The target is an anti-sigma factor antagonist, or possibly one domain of it: MIHSTPHSHDITVVRPGVERLTAINAKTFKEEVGALVEAGAGRLVIDFKETTFLDSSGLGALTGVLKKIGHRGDLVVCGLSAEVEQLFRICRMDRVFTVYRDEASAIQALSEKA

The starting binder is an antibody Fv: VH: QVQLQESGPGLVKPSETLSLTCTVSGFSIIYHNSHWVRQAPGKGLEWLGVINGSGDKDYNTPFTSRLTISVDTSKNQFSLKLSSVTAADTAVYYCARQFNTYFDHWGQGTLVTVSS VL: EIVLTQSPDFQSVTPKEKVTITCRASQSNDSFLHWYQQKPDQSPKLLIKHDSRRVSGIPSRFSGSGSGTDFTLTINSLEAEDAATYYCQQLDIDTVTFGQGTKLEIK

In silico complex, binder last:
């Protein structure tokens, strides 16, 4: 389901592999990203470039991944569509997640923290 | 390198407005929540408020009537105004960058004294 | 409305001693807790993030632990440069809370 691409500085870019992250697939997303964390991924970029809708299950899965990686590393997001960005703001997820415009910006920012 | 630097007058008269600016470099303010934190002499850290790159802000409850935080993304700056100051507002004022839920970089701090 | 209460407020300590500082949240909000060190006349410096993770460059004598409402910062073998004030911090969506601070001084 997910697509992951390793980069330098222990960065892994993850795309959910679905246009809509909802109750149907949120558990699978959380499990697959969780497996990357268990395998030692230390810095995750979740790129929503191709995922333009989330429901409450999708947000819950993303929050669950943040908690799972938090003792081992960092997680940021990028590529939010206008609709997903508004959902983040309404739910105050922009106070919890650091959000970059795109994959390149996120990678640059995480590389600087090394 | 990520840097934040506070600037503004070090002395403010009672009842006037305290005004500070934080200039950031090494990152774009648009991607991070930006905070003001102060510390009175010999006291602990006191959070004042936050602003994001879109101008959305939250203030610590005791300050909601006196505090204004603003952002100028074209200058990579954010600002603090605190009205009707008293001696109790004498403190070192810090700006800080939020990453996720913690502050990873802080300014050097600037002392503001409220005195006649 | 989270309140963070640190203990002790102040402690006079001997080098090489193990030091334990506690931070108690008034309620659990499922947030990570972070620790900062502030030396005299300096800005706070992030020490431990996400309850237990040392920031790069922080000596291994520092460790963090805890969950829920009870958190601990431990310095296993205190060194003279560790004399500082230590603060815990959480973010509760809309607000940031700091503990009142714990000052360590060298005997």
């Amino acid at each position: 389901m997910i697509h992951s691409t390793p980069h330098s500085h222990d960065i892994t870019v993850v795309r959910p592999g679905v246009e809509r992250l909802t109750a149907i697939n949120a558990k699978t997303f959380k499990e697959e990203v969780g497996a990357l964390v268990e395998a030692g991924a230390g810095r995750l970029v979740i790129d929503f470039k191709e995922t333009t809708f989330l429901d409450s299950s999708g947000l819950g899965a993303l929050t669950g991944v943040l908690k799972k990686i938090g003792h081992r590393g960092d997680l940021v997001v990028c590529g939010l569509s206008a609709e997903v960005e508004q959902l983040f703001r309404i739910c105050r997820m922009d106070r919890v997640f650091t959000v970059y415009r795109d994959e390149a910006s996120a990678i640059q920012a995480l590389s600087e923290k090394a | 390198q990520v840097q934040l630097q506070e600037s503004g007058p070090g002395l403010v008269k009672p009842s006037e407005t305290l005004s500070l600016t934080c200039t950031v470099s090494g990152f774009s303010i648009i991607y991070h929540n930006s905070h003001w934190v102060r510390q009175a002499p010999g006291k602990g850290l006191e959070w004042l408020g936050v602003i994001n790159g879109s101008g959305d802000k939250d203030y610590n409850t005791p300050f909601t009537s006196r505090l204004t935080i603003s952002v100028d993304t074209s200058k990579n700056q954010f600002s603090l105004k605190l009205s009707s100051v008293t001696a109790a507002d004498t403190a070192v004022y810090y700006c800080a960058r939020q990453f996720n839920t913690y502050f990873d970089h802080w300014g050097q701090g600037t002392l503001v004294t409220v005195s006649s | 409305e989270i309140v963070l209460t640190q203990s002790p407020d102040f402690q006079s300590v001997t080098p090489k001693e193990k030091v334990t500082i506690t931070c108690r949240a008034s309620q659990s909000n499922d947030s990570f807790l972070h620790w900062y060190q502030q030396k005299p006349d300096q800005s706070p410096k992030l020490l431990i993030k996400h309850d237990s993770r040392r920031v790069s460059g922080i000596p291994s004598r520092f460790s963090g632990s805890g969950s829920g409402t009870d958190f601990t910062l431990t310095i296993n073998s205190l060194e003279a440069e560790d004399a500082a004030t230590y603060y815990c911090q959480q973010l509760d969506i809309d607000t940031v809370t700091f503990g009142q601070g714990t000052k360590l001084e060298i005997k």

The prefixes H: and L: mark the antibody's heavy and light chains, and target residues have no prefix. Numbering is sequential along each chain and follows no antibody scheme.

The site combines strand residues D74 to V76, loop residues such as H71, T98 and Y100, and a charged patch formed by R92, D94 and R95. In the starting model, CDR-H3 lies against the strand and T98, CDR-H2 faces the charged patch, and CDR-L1 and CDR-L2 cover K67 through G73.

All structures and binding effects here are computed, and none are measured. Each candidate is a mutation of the template, the best design so far, and is compared with it.

## L:S52→D

Problem: What does aspartate do in place of this CDR-L2 serine?

Solution: Predicted binding is essentially unchanged, so the template stays. Serine only grazes H71, whereas aspartate hydrogen-bonds to it. The new bond may only repay the cost of drawing a charged group out of water.

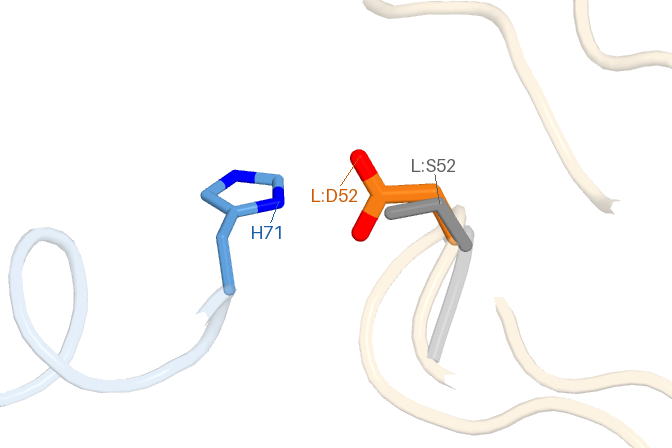
L:S52→D beside H71, with the old side chain in gray, the new one in orange and target residues in blue. The close-ups each come from a single predicted structure, whose polar contacts are dashed; only those that persist from model to model count as bonds in the text.

## H:Q98→E

Problem: What happens when this CDR-H3 glutamine becomes glutamate?

Solution: The candidate is predicted to bind far more weakly. Glutamine hydrogen-bonds to the backbone of R95, while the mutant cannot be placed reliably on the target. Glutamate has nearly the same shape but cannot donate a side-chain hydrogen bond, and that or its charge probably explains the loss.

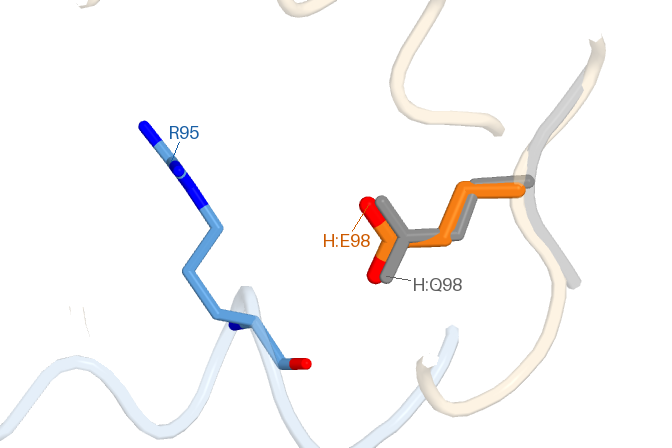
H:Q98→E with target residue R95.

## H:N33→Y

Problem: How does tyrosine compare with asparagine here in CDR-H1?

Solution: Predicted binding is about the same, and asparagine stays. It hydrogen-bonds to R95 and the D94 backbone; tyrosine packs against both residues and hydrogen-bonds to D94. Elsewhere, L:H50 gains a bond to the G73 backbone and L:L91 meets R95, but L:K49 nears the like-charged K113. These changes may cancel.

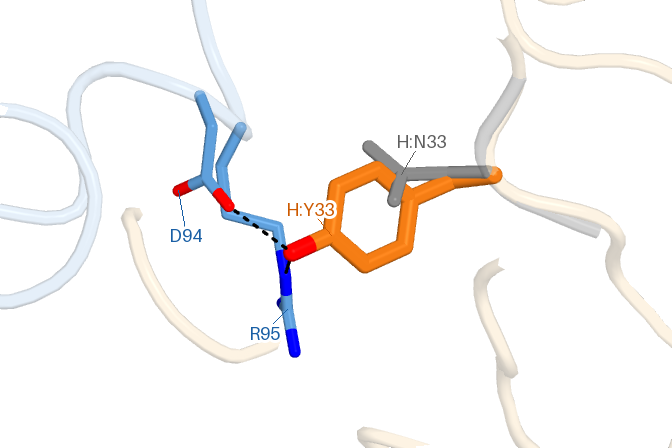
H:N33→Y with D94 and R95.

## H:T101→P

Problem: What follows from proline at this CDR-H3 position?

Solution: A large predicted loss. Threonine rests against V96, while proline makes no lasting contact. Neighbouring H:N100 also loses hydrogen bonds to T98, which suggests that proline's constrained backbone distorts the loop beyond the mutated residue.

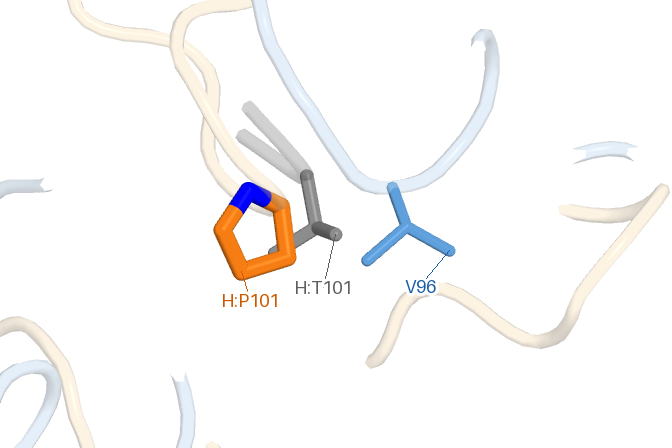
H:T101→P with V96.

## H:Y31→N

Problem: Does exchanging this CDR-H1 ring for a small amide matter?

Solution: Predicted binding hardly moves, and the template is retained. Tyrosine lies against Y100 and R101. Asparagine keeps only Y100, and H:F99 loses touch with L110, so those lost contacts appear dispensable.

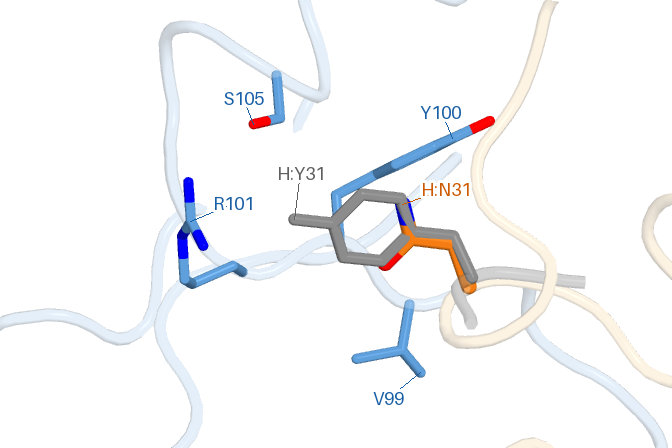
H:Y31→N with V99, Y100, R101 and S105.

## L:I93→H

Problem: How does histidine fare in place of this CDR-L3 isoleucine?

Solution: Predicted binding is reduced. Isoleucine packs against R92, while histidine merely brushes R95. The H:F99 contact with L110 and the L:R53 bond to the R72 backbone also disappear. An aliphatic side chain may suit the hydrocarbon stem of R92 better than a polar ring does.

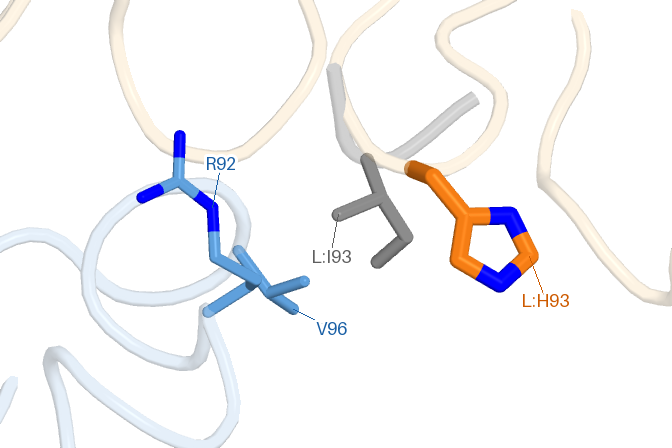
L:I93→H with R92 and V96.

## H:F99→D

Problem: What if this CDR-H3 phenylalanine becomes aspartate?

Solution: Predicted binding falls sharply. Phenylalanine nestles among D74, V76, T98, L110 and K113, and the mutant yields no dependable model of the complex. Aspartate removes a broad nonpolar surface and would put a negative charge near D74; both are plausible costs.

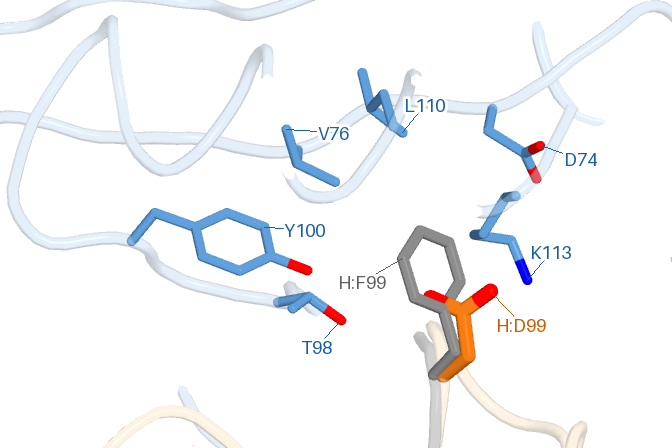
H:F99→D laid onto the template's pose, with D74, V76, T98, Y100, L110 and K113.

## H:D58→Y

Problem: What comes of trading this CDR-H2 acid for tyrosine?

Solution: The candidate is predicted to bind more weakly. Aspartate forms salt bridges with R92 and R95, whereas tyrosine only skims R95. These arginines seem to need a negative partner, which a neutral ring cannot supply.

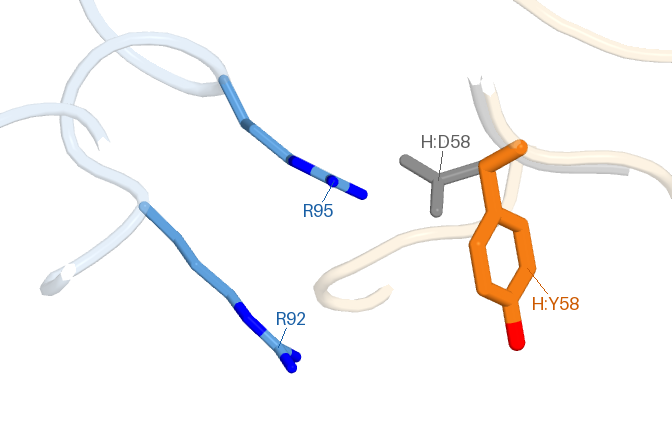
H:D58→Y with R92 and R95.

## H:N100→Y

Problem: How does CDR-H3 respond when this asparagine becomes tyrosine?

Solution: Predicted binding is greatly reduced. Asparagine hydrogen-bonds to the backbones of L75 and T98 and to the T98 side chain, and its own backbone bonds to T98 too. With tyrosine, the binding orientation is uncertain. A bulky ring probably cannot reproduce the compact amide's geometry.

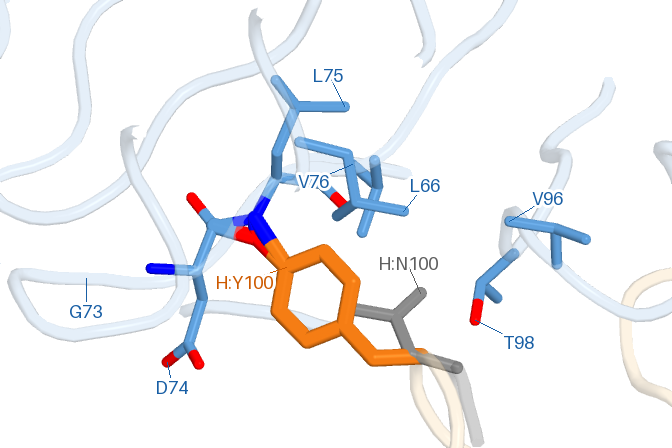
H:N100→Y with target residues including D74, L75, V76 and T98.

## L:H50→L

Problem: What is the effect of leucine at this CDR-L2 histidine?

Solution: The predicted loss is large. Histidine sits against G70 and hydrogen-bonds to its backbone, while the leucine candidate finds no convincing placement. Leucine's side chain cannot make that bond and might leave a buried backbone group without a partner.

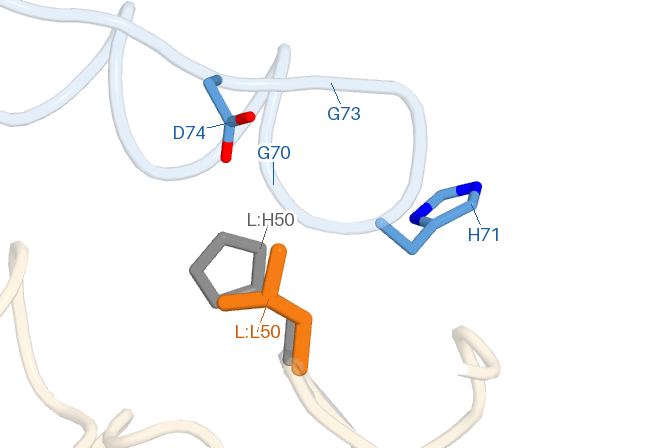
L:H50→L with G70, H71, G73 and D74.

## H:F99→I

Problem: How does isoleucine, another hydrophobic residue, compare with the CDR-H3 phenylalanine?

Solution: It is predicted to bind much more weakly. The ring spans D74, V76, T98, L110 and K113, but no trustworthy complex emerges with isoleucine. Together with the aspartate result, this suggests that the position needs the ring's size or flatness as well as its nonpolar character.

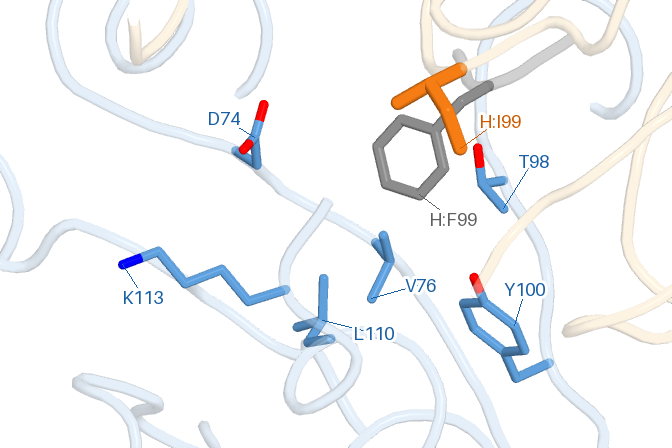
H:F99→I with D74, V76, T98, Y100, L110 and K113.

## L:H50→T

Problem: What about threonine in place of the CDR-L2 histidine?

Solution: Predicted binding holds level, and histidine remains in the template. Threonine reproduces both the packing against G70 and the bond to its backbone. Set beside leucine, this implies that hydrogen bonding matters more here than having a ring.

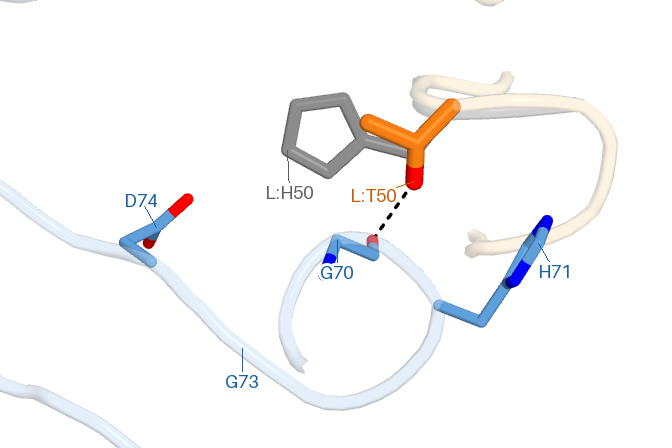
L:H50→T with G70, H71, G73 and D74.

## H:S54→Y

Problem: What happens when this CDR-H2 serine becomes tyrosine?

Solution: The candidate is predicted to bind more tightly and becomes the template. Serine has no stable contact, whereas tyrosine reaches helix residues E85 and R89, packing against both and hydrogen-bonding to E85. Nearby H:D56 gains a salt bridge with R89, although H:F99 loses L110. The gain probably comes from extending the interface onto this helix.

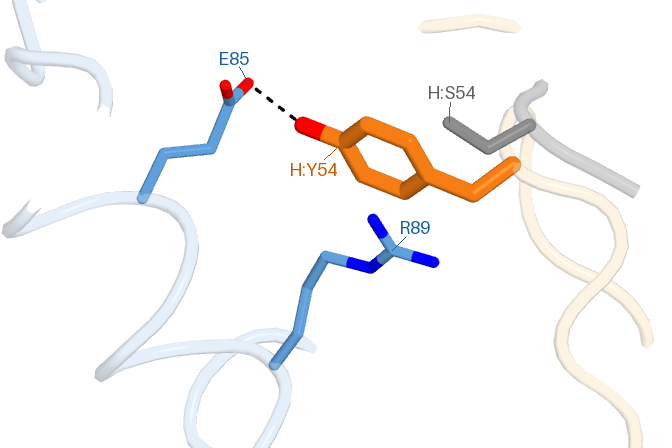
H:S54→Y with E85 and R89.

## L:R53→Y

Problem: How does tyrosine fare in place of this CDR-L2 arginine?

Solution: Predicted binding is improved, and the mutation joins H:S54→Y in the template. Just before this change, arginine packs only against R72. Tyrosine lies along H71, R72 and G73, and L:H50 gains a bond to the G73 backbone. A flat, neutral ring may fit this loop better than a flexible positive side chain.

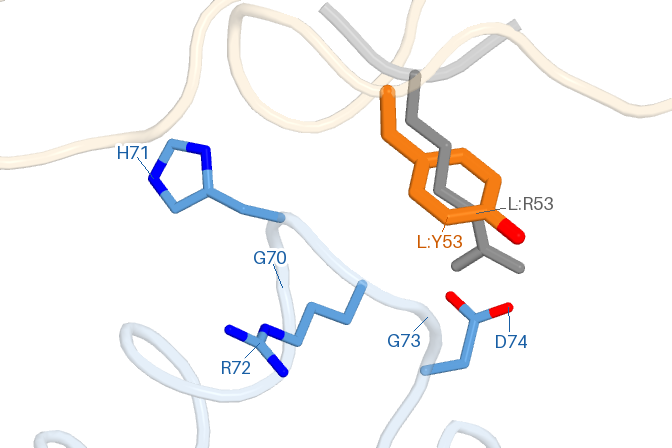
L:R53→Y with target residues G70 through D74.

## L:Y53→Q

Problem: What if that new tyrosine becomes glutamine?

Solution: Predicted binding is about equal, so tyrosine stays. Glutamine keeps the packing on H71 and G73, gives up R72, and hydrogen-bonds to the G70 and G73 backbones. L:F32 also loses its H71 contact. The polar bonds appear to make up for the reduced packing.

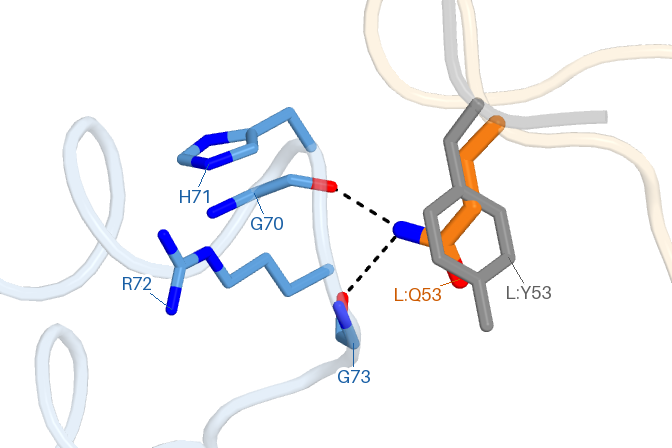
L:Y53→Q with G70, H71, R72 and G73.

## L:D94→L

Problem: Does replacing this CDR-L3 acid with leucine matter?

Solution: There is no clear predicted change, and the template stands. Aspartate forms a salt bridge with R92 in the starting model but only grazes it in the current template, as does leucine. There is probably little left to lose. Meanwhile, L:I93 picks up R95 and L:F32 loses H71.

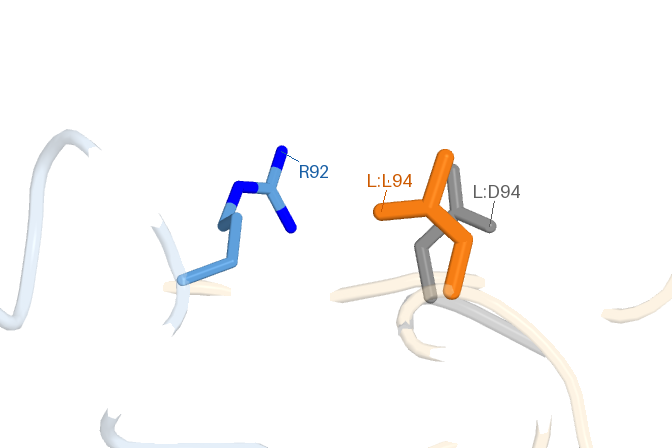
L:D94→L with R92.

## H:K57→P

Problem: What does proline do in place of this CDR-H2 lysine?

Solution: Predicted binding is much the same, and lysine is kept. Either residue makes only glancing contact with R95. The H:D56 backbone gains a hydrogen bond to R95, while L:F32 loses H71. Unlike H:T101, this position seems able to take proline without disrupting its neighbours' bonds.

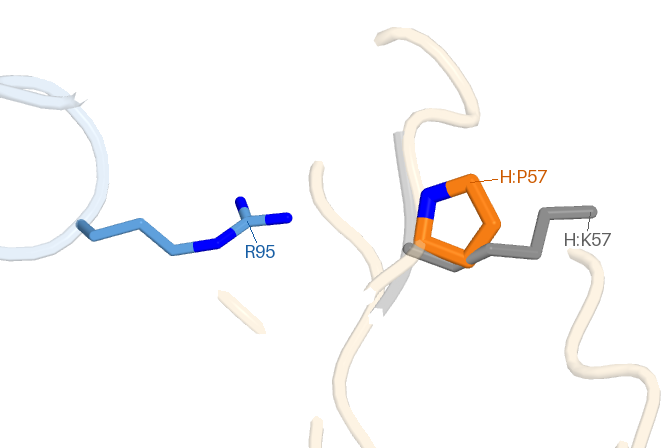
H:K57→P with R95.

## H:H32→Y

Problem: How does tyrosine compare with this CDR-H1 histidine?

Solution: The two are predicted to bind similarly, so histidine stays. Both hydrogen-bond to Y100. Tyrosine adds packing against T98 and Y100, while L:F32 loses H71. The contacts alone do not show why the extra packing brings no gain.

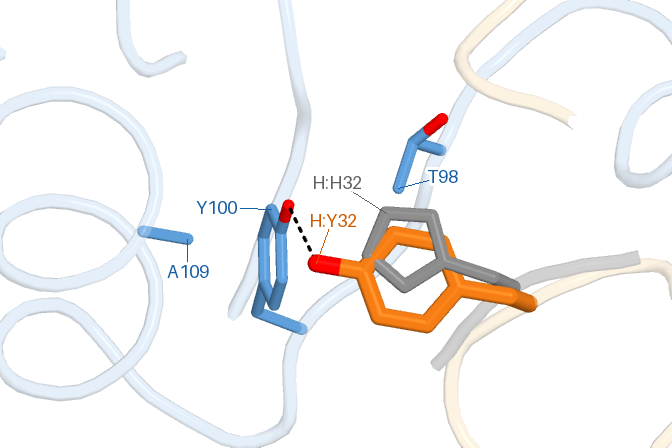
H:H32→Y with T98, Y100 and A109.

## What this target wants

The best design carries H:S54→Y and L:R53→Y. Its interface is modelled with confidence, and it is predicted to bind far more tightly than the starting antibody.

Its sequence is: VH: QVQLQESGPGLVKPSETLSLTCTVSGFSIIYHNSHWVRQAPGKGLEWLGVINGYGDKDYNTPFTSRLTISVDTSKNQFSLKLSSVTAADTAVYYCARQFNTYFDHWGQGTLVTVSS VL: EIVLTQSPDFQSVTPKEKVTITCRASQSNDSFLHWYQQKPDQSPKLLIKHDSYRVSGIPSRFSGSGSGTDFTLTINSLEAEDAATYYCQQLDIDTVTFGQGTKLEIK

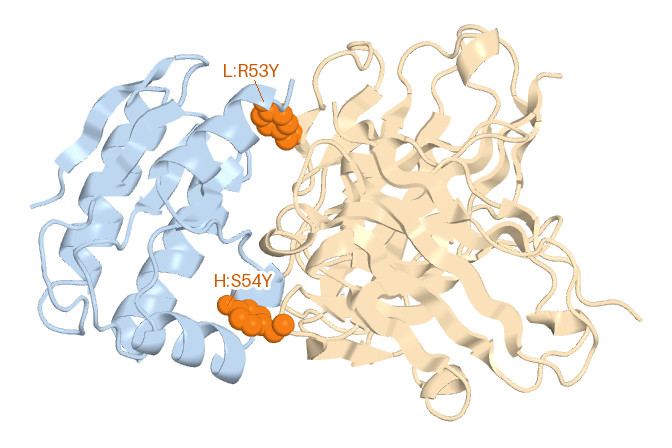
The final complex, with the target in pale blue, the binder in pale orange, and the side chains from H:S54→Y and L:R53→Y as orange spheres.

The predictions favor preserving the center of CDR-H3. That means a neutral amide at H:Q98 for the R95 backbone, an aromatic ring at H:F99 over V76 and its neighbours, a compact amide at H:N100 for L75 and T98, and threonine at H:T101 against V96. Every mutation tried in this stretch brings a large predicted loss.

Around that core, they favor an acid at H:D58 facing R92 and R95, aliphatic packing at L:I93, and a side chain at L:H50 that can hydrogen-bond to the G70 backbone, whether histidine or threonine. The predicted gains come from the flanks: H:Y54 reaches E85 and R89, and L:Y53 covers the loop from H71 to G73, where glutamine does about as well.

The models argue against acids at H:Q98 or H:F99, isoleucine at H:F99, tyrosine at H:N100 or H:D58, proline at H:T101, leucine at L:H50 and histidine at L:I93. They also caution against trusting a new contact on sight, since the added hydrogen bond of L:S52→D and the added packing of H:H32→Y both leave predicted binding about where it was.